# Design review: a minibinder against a cyanobacterial XRE family regulator

The target is an XRE family transcriptional regulator from Cyanophyceae, or possibly one domain of it: MQSYYPWNTEAFVSWLRQELTHHDKQSLAAILRVPRHVLRAWLTEPIPSLTLAHLRAIASYKAWNLNQVTEWLGLQPAHVQELMDQAVAETRISLR

The starting design is a 63-residue minibinder: DAYEIVDEVLAQFGASFSNVILMLSFPDEDEDGEPIEVFLILFEDENGEERVIRLEIPESQLQ

In silico complex, binder last:
């Protein structure tokens, strides 16, 4: 799925590395509510895997709303829709 | 405008824009090929439960 939705992975990984200049891996993983092995995978994989819960933890840490995180990472609407569908059942409303 | 429609829909769930966690919109087509604008809205309803609405609005209703 990752190759289907291009997004700004460089912004994400660069941010992680910047945060690691003043957090150890255990502390940063706790802030982002992930096990340390997930944080390690984000730093080593070509395309990190992010869930809606991860994006919300990032938003909380940055003191941003979630829209700002999705814009920062350049997530396309179809990508955001998939993340929402994985997290919450959707109600469809069609006018006329 | 579209934001008035969104507000009315949110009100059906006892919510308002202050309860919106994430909202985005994009153009699409309905099953007949007619142009629509889609709003995906993640919000907290009156019971504190997180809900997602996919709201499809015909472009003919948008000005």
């Amino acid at each position: 799925m990752q190759s289907y939705y291009p997004w700004n992975t460089e912004a994400f990984v660069s941010w992680l590395r910047q945060e690691l200049t003043h957090h150890d891996k255990q502390s940063l993983a706790a802030i982002l509510r992930v096990p340390r092995h997930v944080l390690r995978a984000w730093l080593t994989e070509p395309i990190p895997s992010l869930t809606l819960a991860h994006l919300r933890a990032i938003a909380s840490y940055k003191a941003w709303n979630l829209n700002q995180v999705t814009e920062w990472l350049g997530l396309q609407p179809a990508h955001v829709q998939e993340l929402m569908d994985q997290a919450v059942a959707e109600t469809r409303i069609s006018l006329r | 405008d579209a934001y008035e429609i969104v507000d009315e829909v949110l009100a059906q769930f006892g919510a308002s824009f202050s309860n919106v966690i994430l909202m985005l919109s994009f153009p699409d087509e309905d099953e007949d090929g007619e142009p629509i604008e889609v709003f995906l809205i993640l919000f907290e309803d009156e019971n504190g439960e997180e809900r997602v609405i996919r709201l499809e609005i015909p472009e003919s209703q948008l000005q």

The binder's third strand pairs with the target backbone at T91, I93 and L95. Its first two strands face a helical surface that includes target R56, L66, N67, T70, P77, V80, Q81 and M84. All structures and outcomes here come from computation, and none from an experiment. Each step edits the binder and is compared with the working design, the best one up to that point.

## The paired strand and the helical face

Step 1 is E56L, and binding is predicted to be impaired. On the third strand, binder E56 forms a salt bridge with target R92 and a hydrogen bond with S94, while its backbone pairs with I93 and L95. Leucine can make neither side-chain bond, a plausible cost, though the variant cannot be placed reliably on the target.

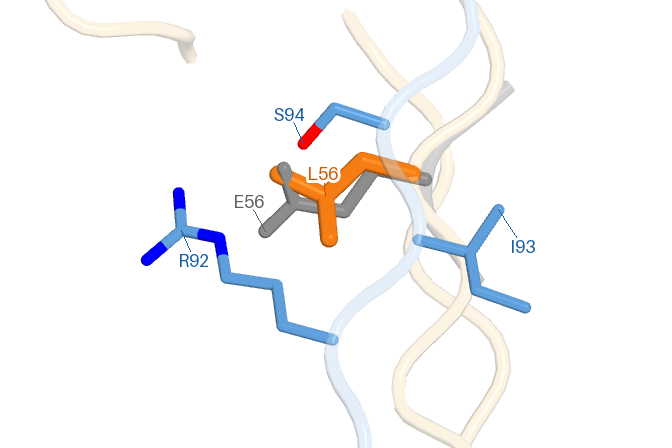
E56L beside target R92, I93 and S94, with the old side chain in gray, the new one in orange and target residues in blue. In every panel, a dashed line is a polar contact in that particular model; the description keeps to bonds found in a majority of the models.

Step 2 is I21Y/I53N, and the modelled association seems to deteriorate sharply. Binder I21, on the first strand, lies against target R56 and L66, and I53, on the third, against I93. The new binding geometry is uncertain. Tyrosine may be too bulky, or asparagine too polar for a hydrophobic partner, and the two effects cannot be separated.

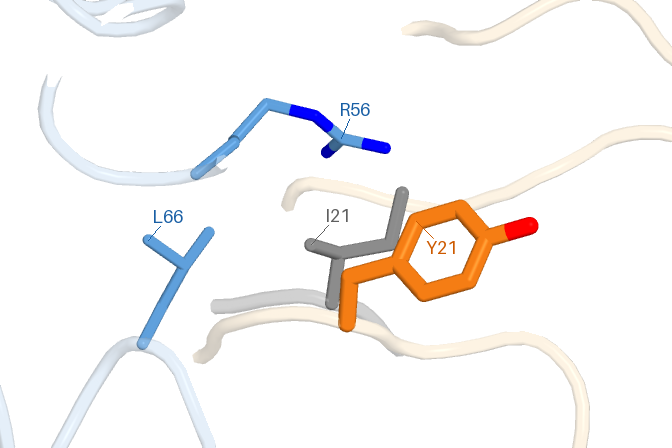
I21Y with target R56 and L66.

Step 3 is I21E, whose predicted affinity rises far above the working design's. Glutamate keeps the contacts with target R56 and L66 and adds a salt bridge to R56, while binder L42 comes into contact with target L52. The likely benefit is an opposite charge beside the arginine, with enough aliphatic chain left to meet the leucine. I21E is carried forward.

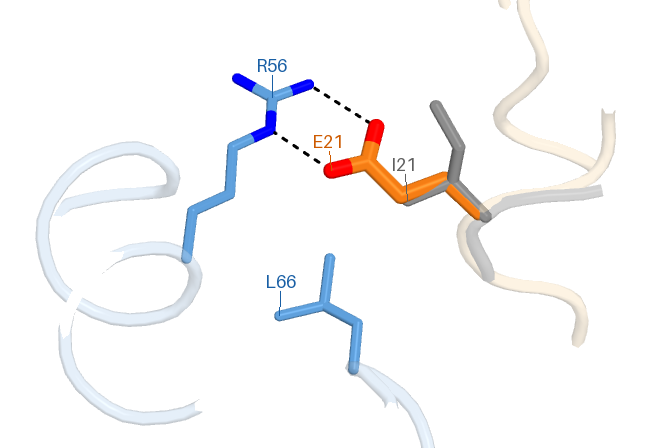
I21E with target R56 and L66.

Step 4, L22K/R51Y, gives a much weaker predicted binder. On the first strand, L22 rests among target L66, N67, T70 and M84, whereas R51, on the third, only grazes V88 and T91. No dependable complex emerges. Burying lysine's charge in a largely nonpolar site is a reasonable suspect, but R51Y may contribute.

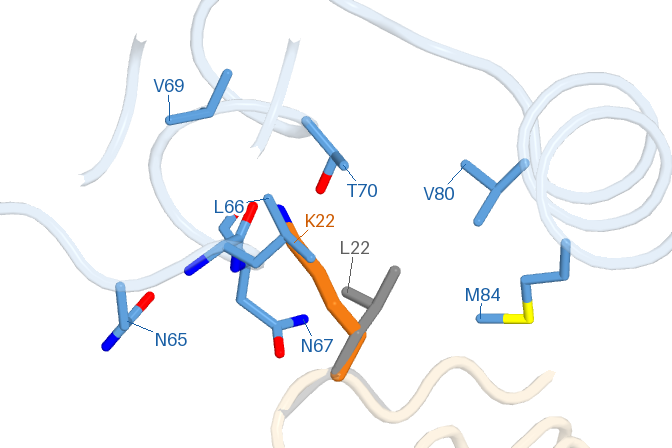
L22K, overlaid on the earlier design's pose, among target residues including L66, N67, T70 and M84.

Step 5 is V52A, and the complex is expected to form much more readily. On the third strand, valine touches target M84, V88 and E90. Alanine keeps only V88 among these, along with the backbone hydrogen bond to T91, and binder L22 loses touch with target T70. The shrinking contacts do not explain the gain, though a smaller side chain may relieve crowding. V52A is carried forward.

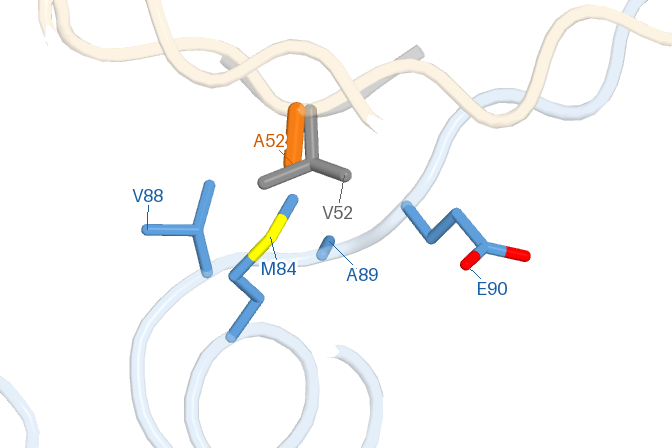
V52A with target M84, V88, A89 and E90.

Step 6 is L22W/Q61M, and in the model the binder appears to bind more tightly. Tryptophan retains leucine's contacts with target L66, N67 and M84, reaches L52, L55, V80 and L83, and hydrogen-bonds to T70. This suggests a pocket that leucine only partly fills. In a binder loop, M61 settles against target L95 and R96, which glutamine merely brushes, and binder L42 also gains target M84. This step cannot divide the credit, and both edits are carried forward.

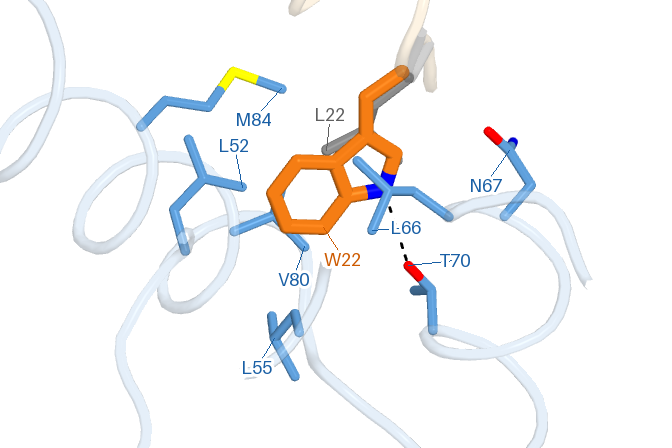
L22W among target L52, L55, L66, N67, T70, V80 and M84.

## Around the target's arginines

Step 7 is E56K, under which predicted binding is severely impaired. The backbone pairing with target I93 and L95 survives, but the salt bridge to R92 and the hydrogen bond to S94 disappear. Binder R54 also trades its hydrogen bond with target Q81 for a salt bridge with E90 and contact with R92. Replacing an attractive charge with a repulsive one near R92 probably accounts for much of the loss.

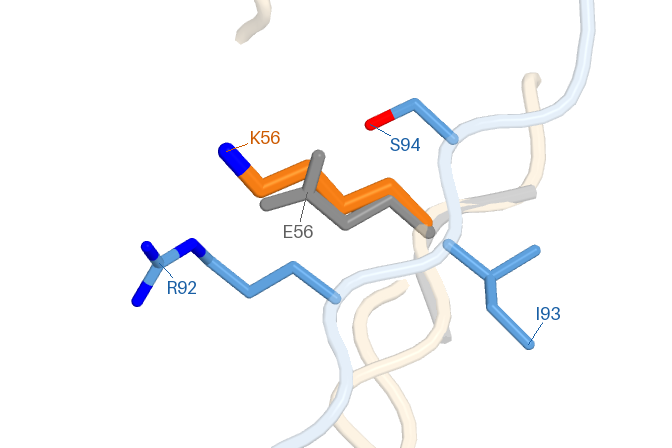
E56K with target R92, I93 and S94.

Step 8 is E50D/M61Q, and the computed association seems to hold. On the third strand, D50 keeps the salt bridge to target R56 but gives up contact with V88, while the restored Q61 again only skims L95 and R96. Unless the edits offset each other, those lost contacts matter little, which points to W22 as the main contributor in step 6. The working design keeps E50 and M61.

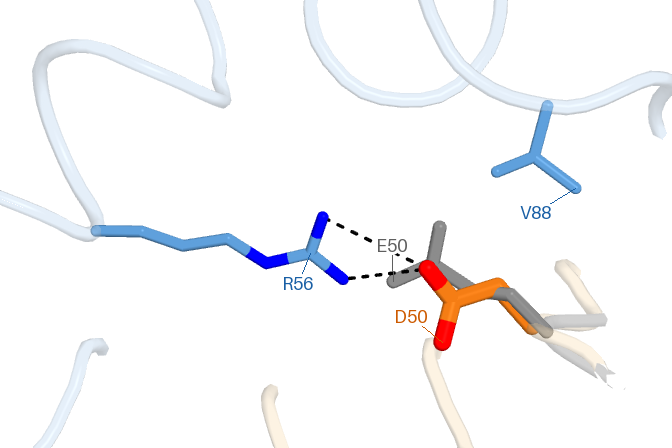
E50D with target R56 and V88.

Step 9 is E21L/P58A, whose predicted affinity sinks below the working design's. Leucine gives up the salt bridge to target R56 and scarcely reaches R56 or L66. On the third strand, A58 exchanges proline's packing against target L95 for a backbone hydrogen bond to it, and still touches R96. Binder D30 gains a salt bridge to R96, while E50 and E56 lose packing against target V88 and R92, respectively. The decline fits step 3's preference for an acid at 21, although P58A may share responsibility.

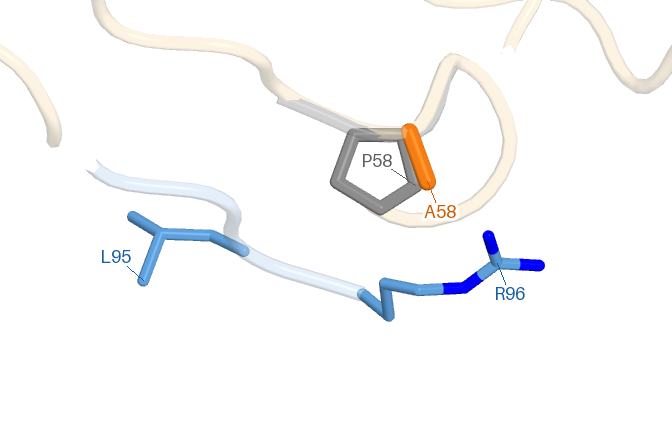
P58A with target L95 and R96.

## The middle strand and its neighbors

Step 10, L42E/I53W, yields a far weaker binder by prediction. On the second strand, L42 contacts target L52 and M84, while binder I53 lies against target T91 and I93. The model finds no trustworthy placement for the variant. A carboxylate is poorly suited to the first, hydrophobic site, and tryptophan could crowd the strand pairing, so either edit may be responsible.

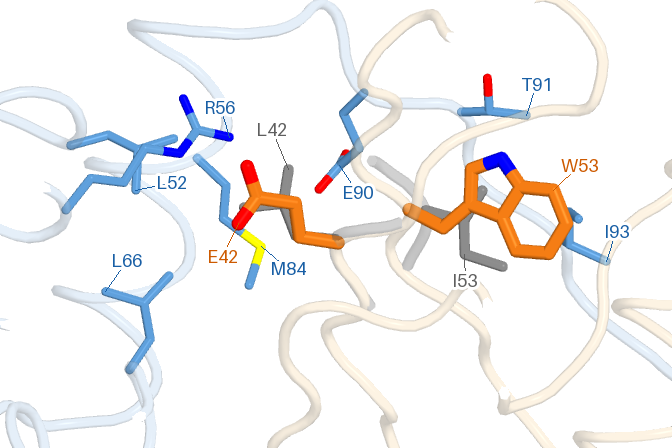
L42E and I53W, overlaid on the earlier design's pose, with target residues including L52, M84, T91 and I93.

Step 11 is L40W, and the complex is expected to form far less readily. This second-strand position keeps target Q81 and M84 and now reaches E90. However, binder E21 loses target L66, I53 loses T91, and R54 loses its hydrogen bond to Q81 while moving against R92. The large ring appears to displace its neighbors, so the extra contact comes at a high price.

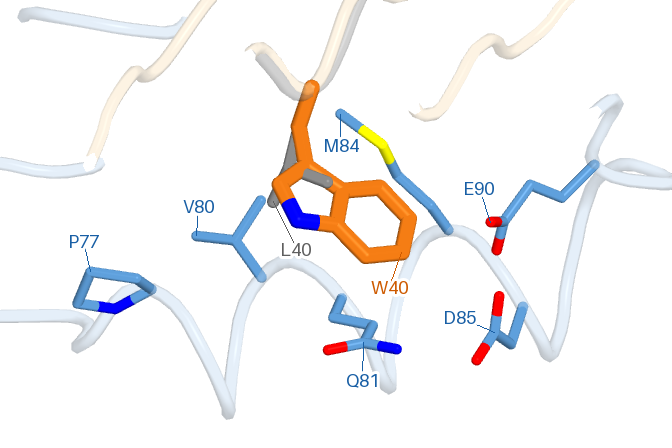
L40W with nearby target residues including Q81, M84 and E90.

Step 12 is F26L/E56D, and the modelled binder appears to bind much less tightly. On the first strand, L26 still touches target P77, which binder L40 now reaches too. D56 retains the salt bridge to target R92 and the backbone pairing, but loses its packing against R92 and its hydrogen bond to S94. Binder R54 again leaves its Q81 bond and meets R92. Glutamate's length may matter as well as its charge, but losing the ring at 26 could also be costly.

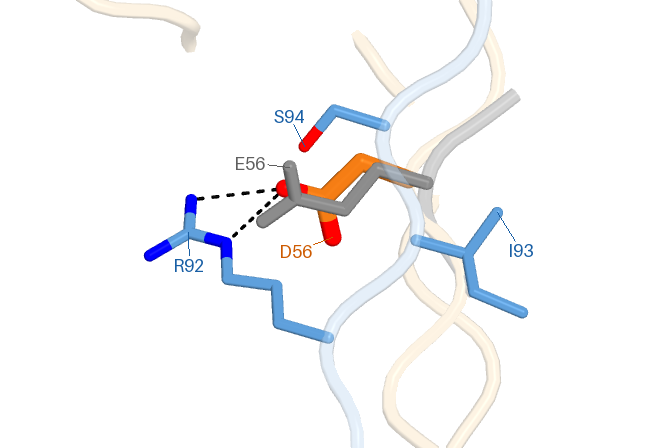
E56D with target R92, I93 and S94.

Step 13 is L24V/L42I, and binding is predicted to be greatly impaired. On the first strand, V24 keeps target V80 but falls short of P77. I42 keeps target M84 but misses L52, and binder I53 loses T91. Both replacements branch closer to the backbone than leucine does, so reduced reach is a plausible explanation, with neither edit isolated.

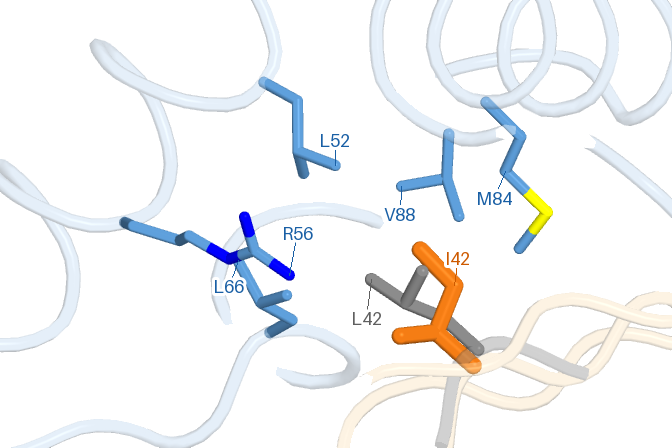
L42I with nearby target residues including L52 and M84.

## Aromatic side chains across the sheet and helix

Step 14 is F26Y, and the predicted association seems to hold steady. Either ring lies against target P77, and the added hydroxyl finds no new partner. The site apparently accepts both aromatics, and the working design keeps F26.

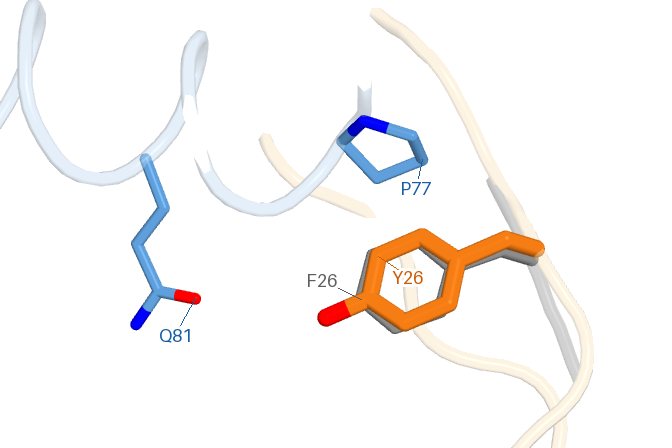
F26Y with target P77 and Q81.

Step 15 is L24F/A52F, whose computed affinity falls below the working design's. F24 adds target T70 to P77 and V80, and F52 adds M84, D85 and E90 to V88 while keeping the backbone bond to T91. Yet binder I53 loses target T91, and E56 no longer packs against R92. Crowding at 52 would agree with step 5, but F24's part is unresolved.

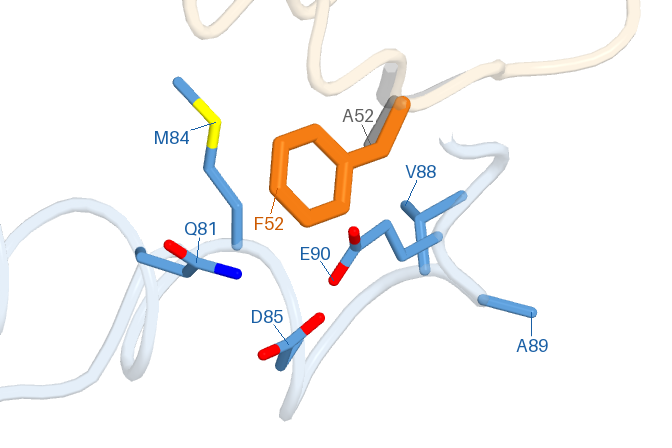
A52F with nearby target residues including M84, D85, V88 and E90.

Step 16, F13W/L42M, gives a weaker predicted binder. W13, on the binder's helix, still meets target I93, and M42 still meets L52 and M84. Apart from binder I53 losing target T91, the contacts offer little explanation. Tryptophan's bulk or methionine's flexibility could be responsible.

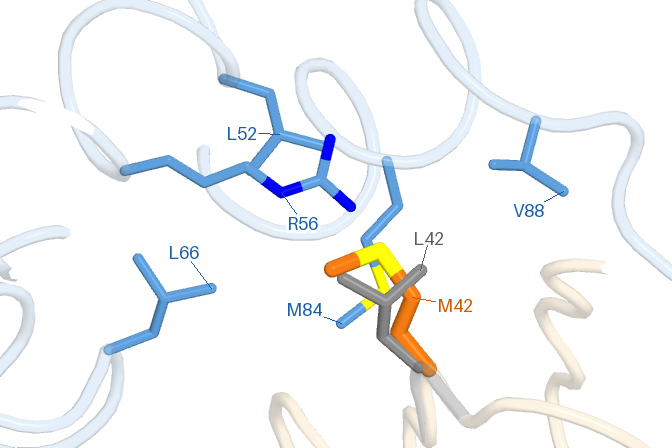
L42M with nearby target residues including L52 and M84.

Step 17 is I41Y, and the complex is expected to form much less readily. Both side chains at this second-strand position have only marginal contact with target M84, so the effect is probably indirect, perhaps through the binder's own packing. Binder W22 loses target L83, I53 loses T91, and R54 meets R92. Binder A52 shifts from target V88 to E90 and gains a backbone bond to A89.

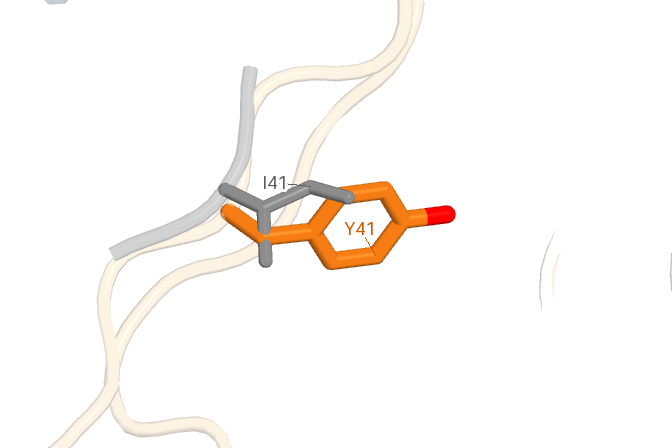
I41Y, with no target residue close enough to be drawn.

## The complete interface

The best design is the one from step 6, carrying I21E/L22W/V52A/Q61M. It has a confidently modelled interface and is predicted to bind far better than the start.

Its sequence is: DAYEIVDEVLAQFGASFSNVEWMLSFPDEDEDGEPIEVFLILFEDENGEERAIRLEIPESMLQ

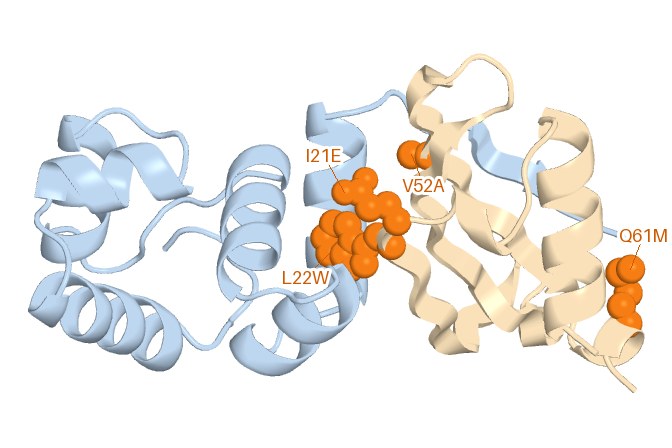
The final complex, with the target in pale blue, the binder in pale orange and side chains that differ from the start as orange spheres.

The predictions favor a binder strand paired with target T91, I93 and L95, supported by acids facing the target's arginines. Glutamate at binder 21 suits target R56, and position 50 seems to accept either acid. At 56, glutamate engages both R92 and S94, and every variant replacing it fares worse.

On the helical face, the predictions favor tryptophan at binder 22, filling the pocket around target L52, L66 and M84, with a small alanine at 52. Leucines at 24, 40 and 42 and isoleucine at 53 are worth keeping, although only 40 is tested alone. Either phenylalanine or tyrosine serves at 26 against target P77, and methionine at 61 looks optional. The clearest things to avoid are leucine or lysine at 56 and large rings at 40 or 41. Paired edits also caution against charges at 22 and 42 and bulk at 52.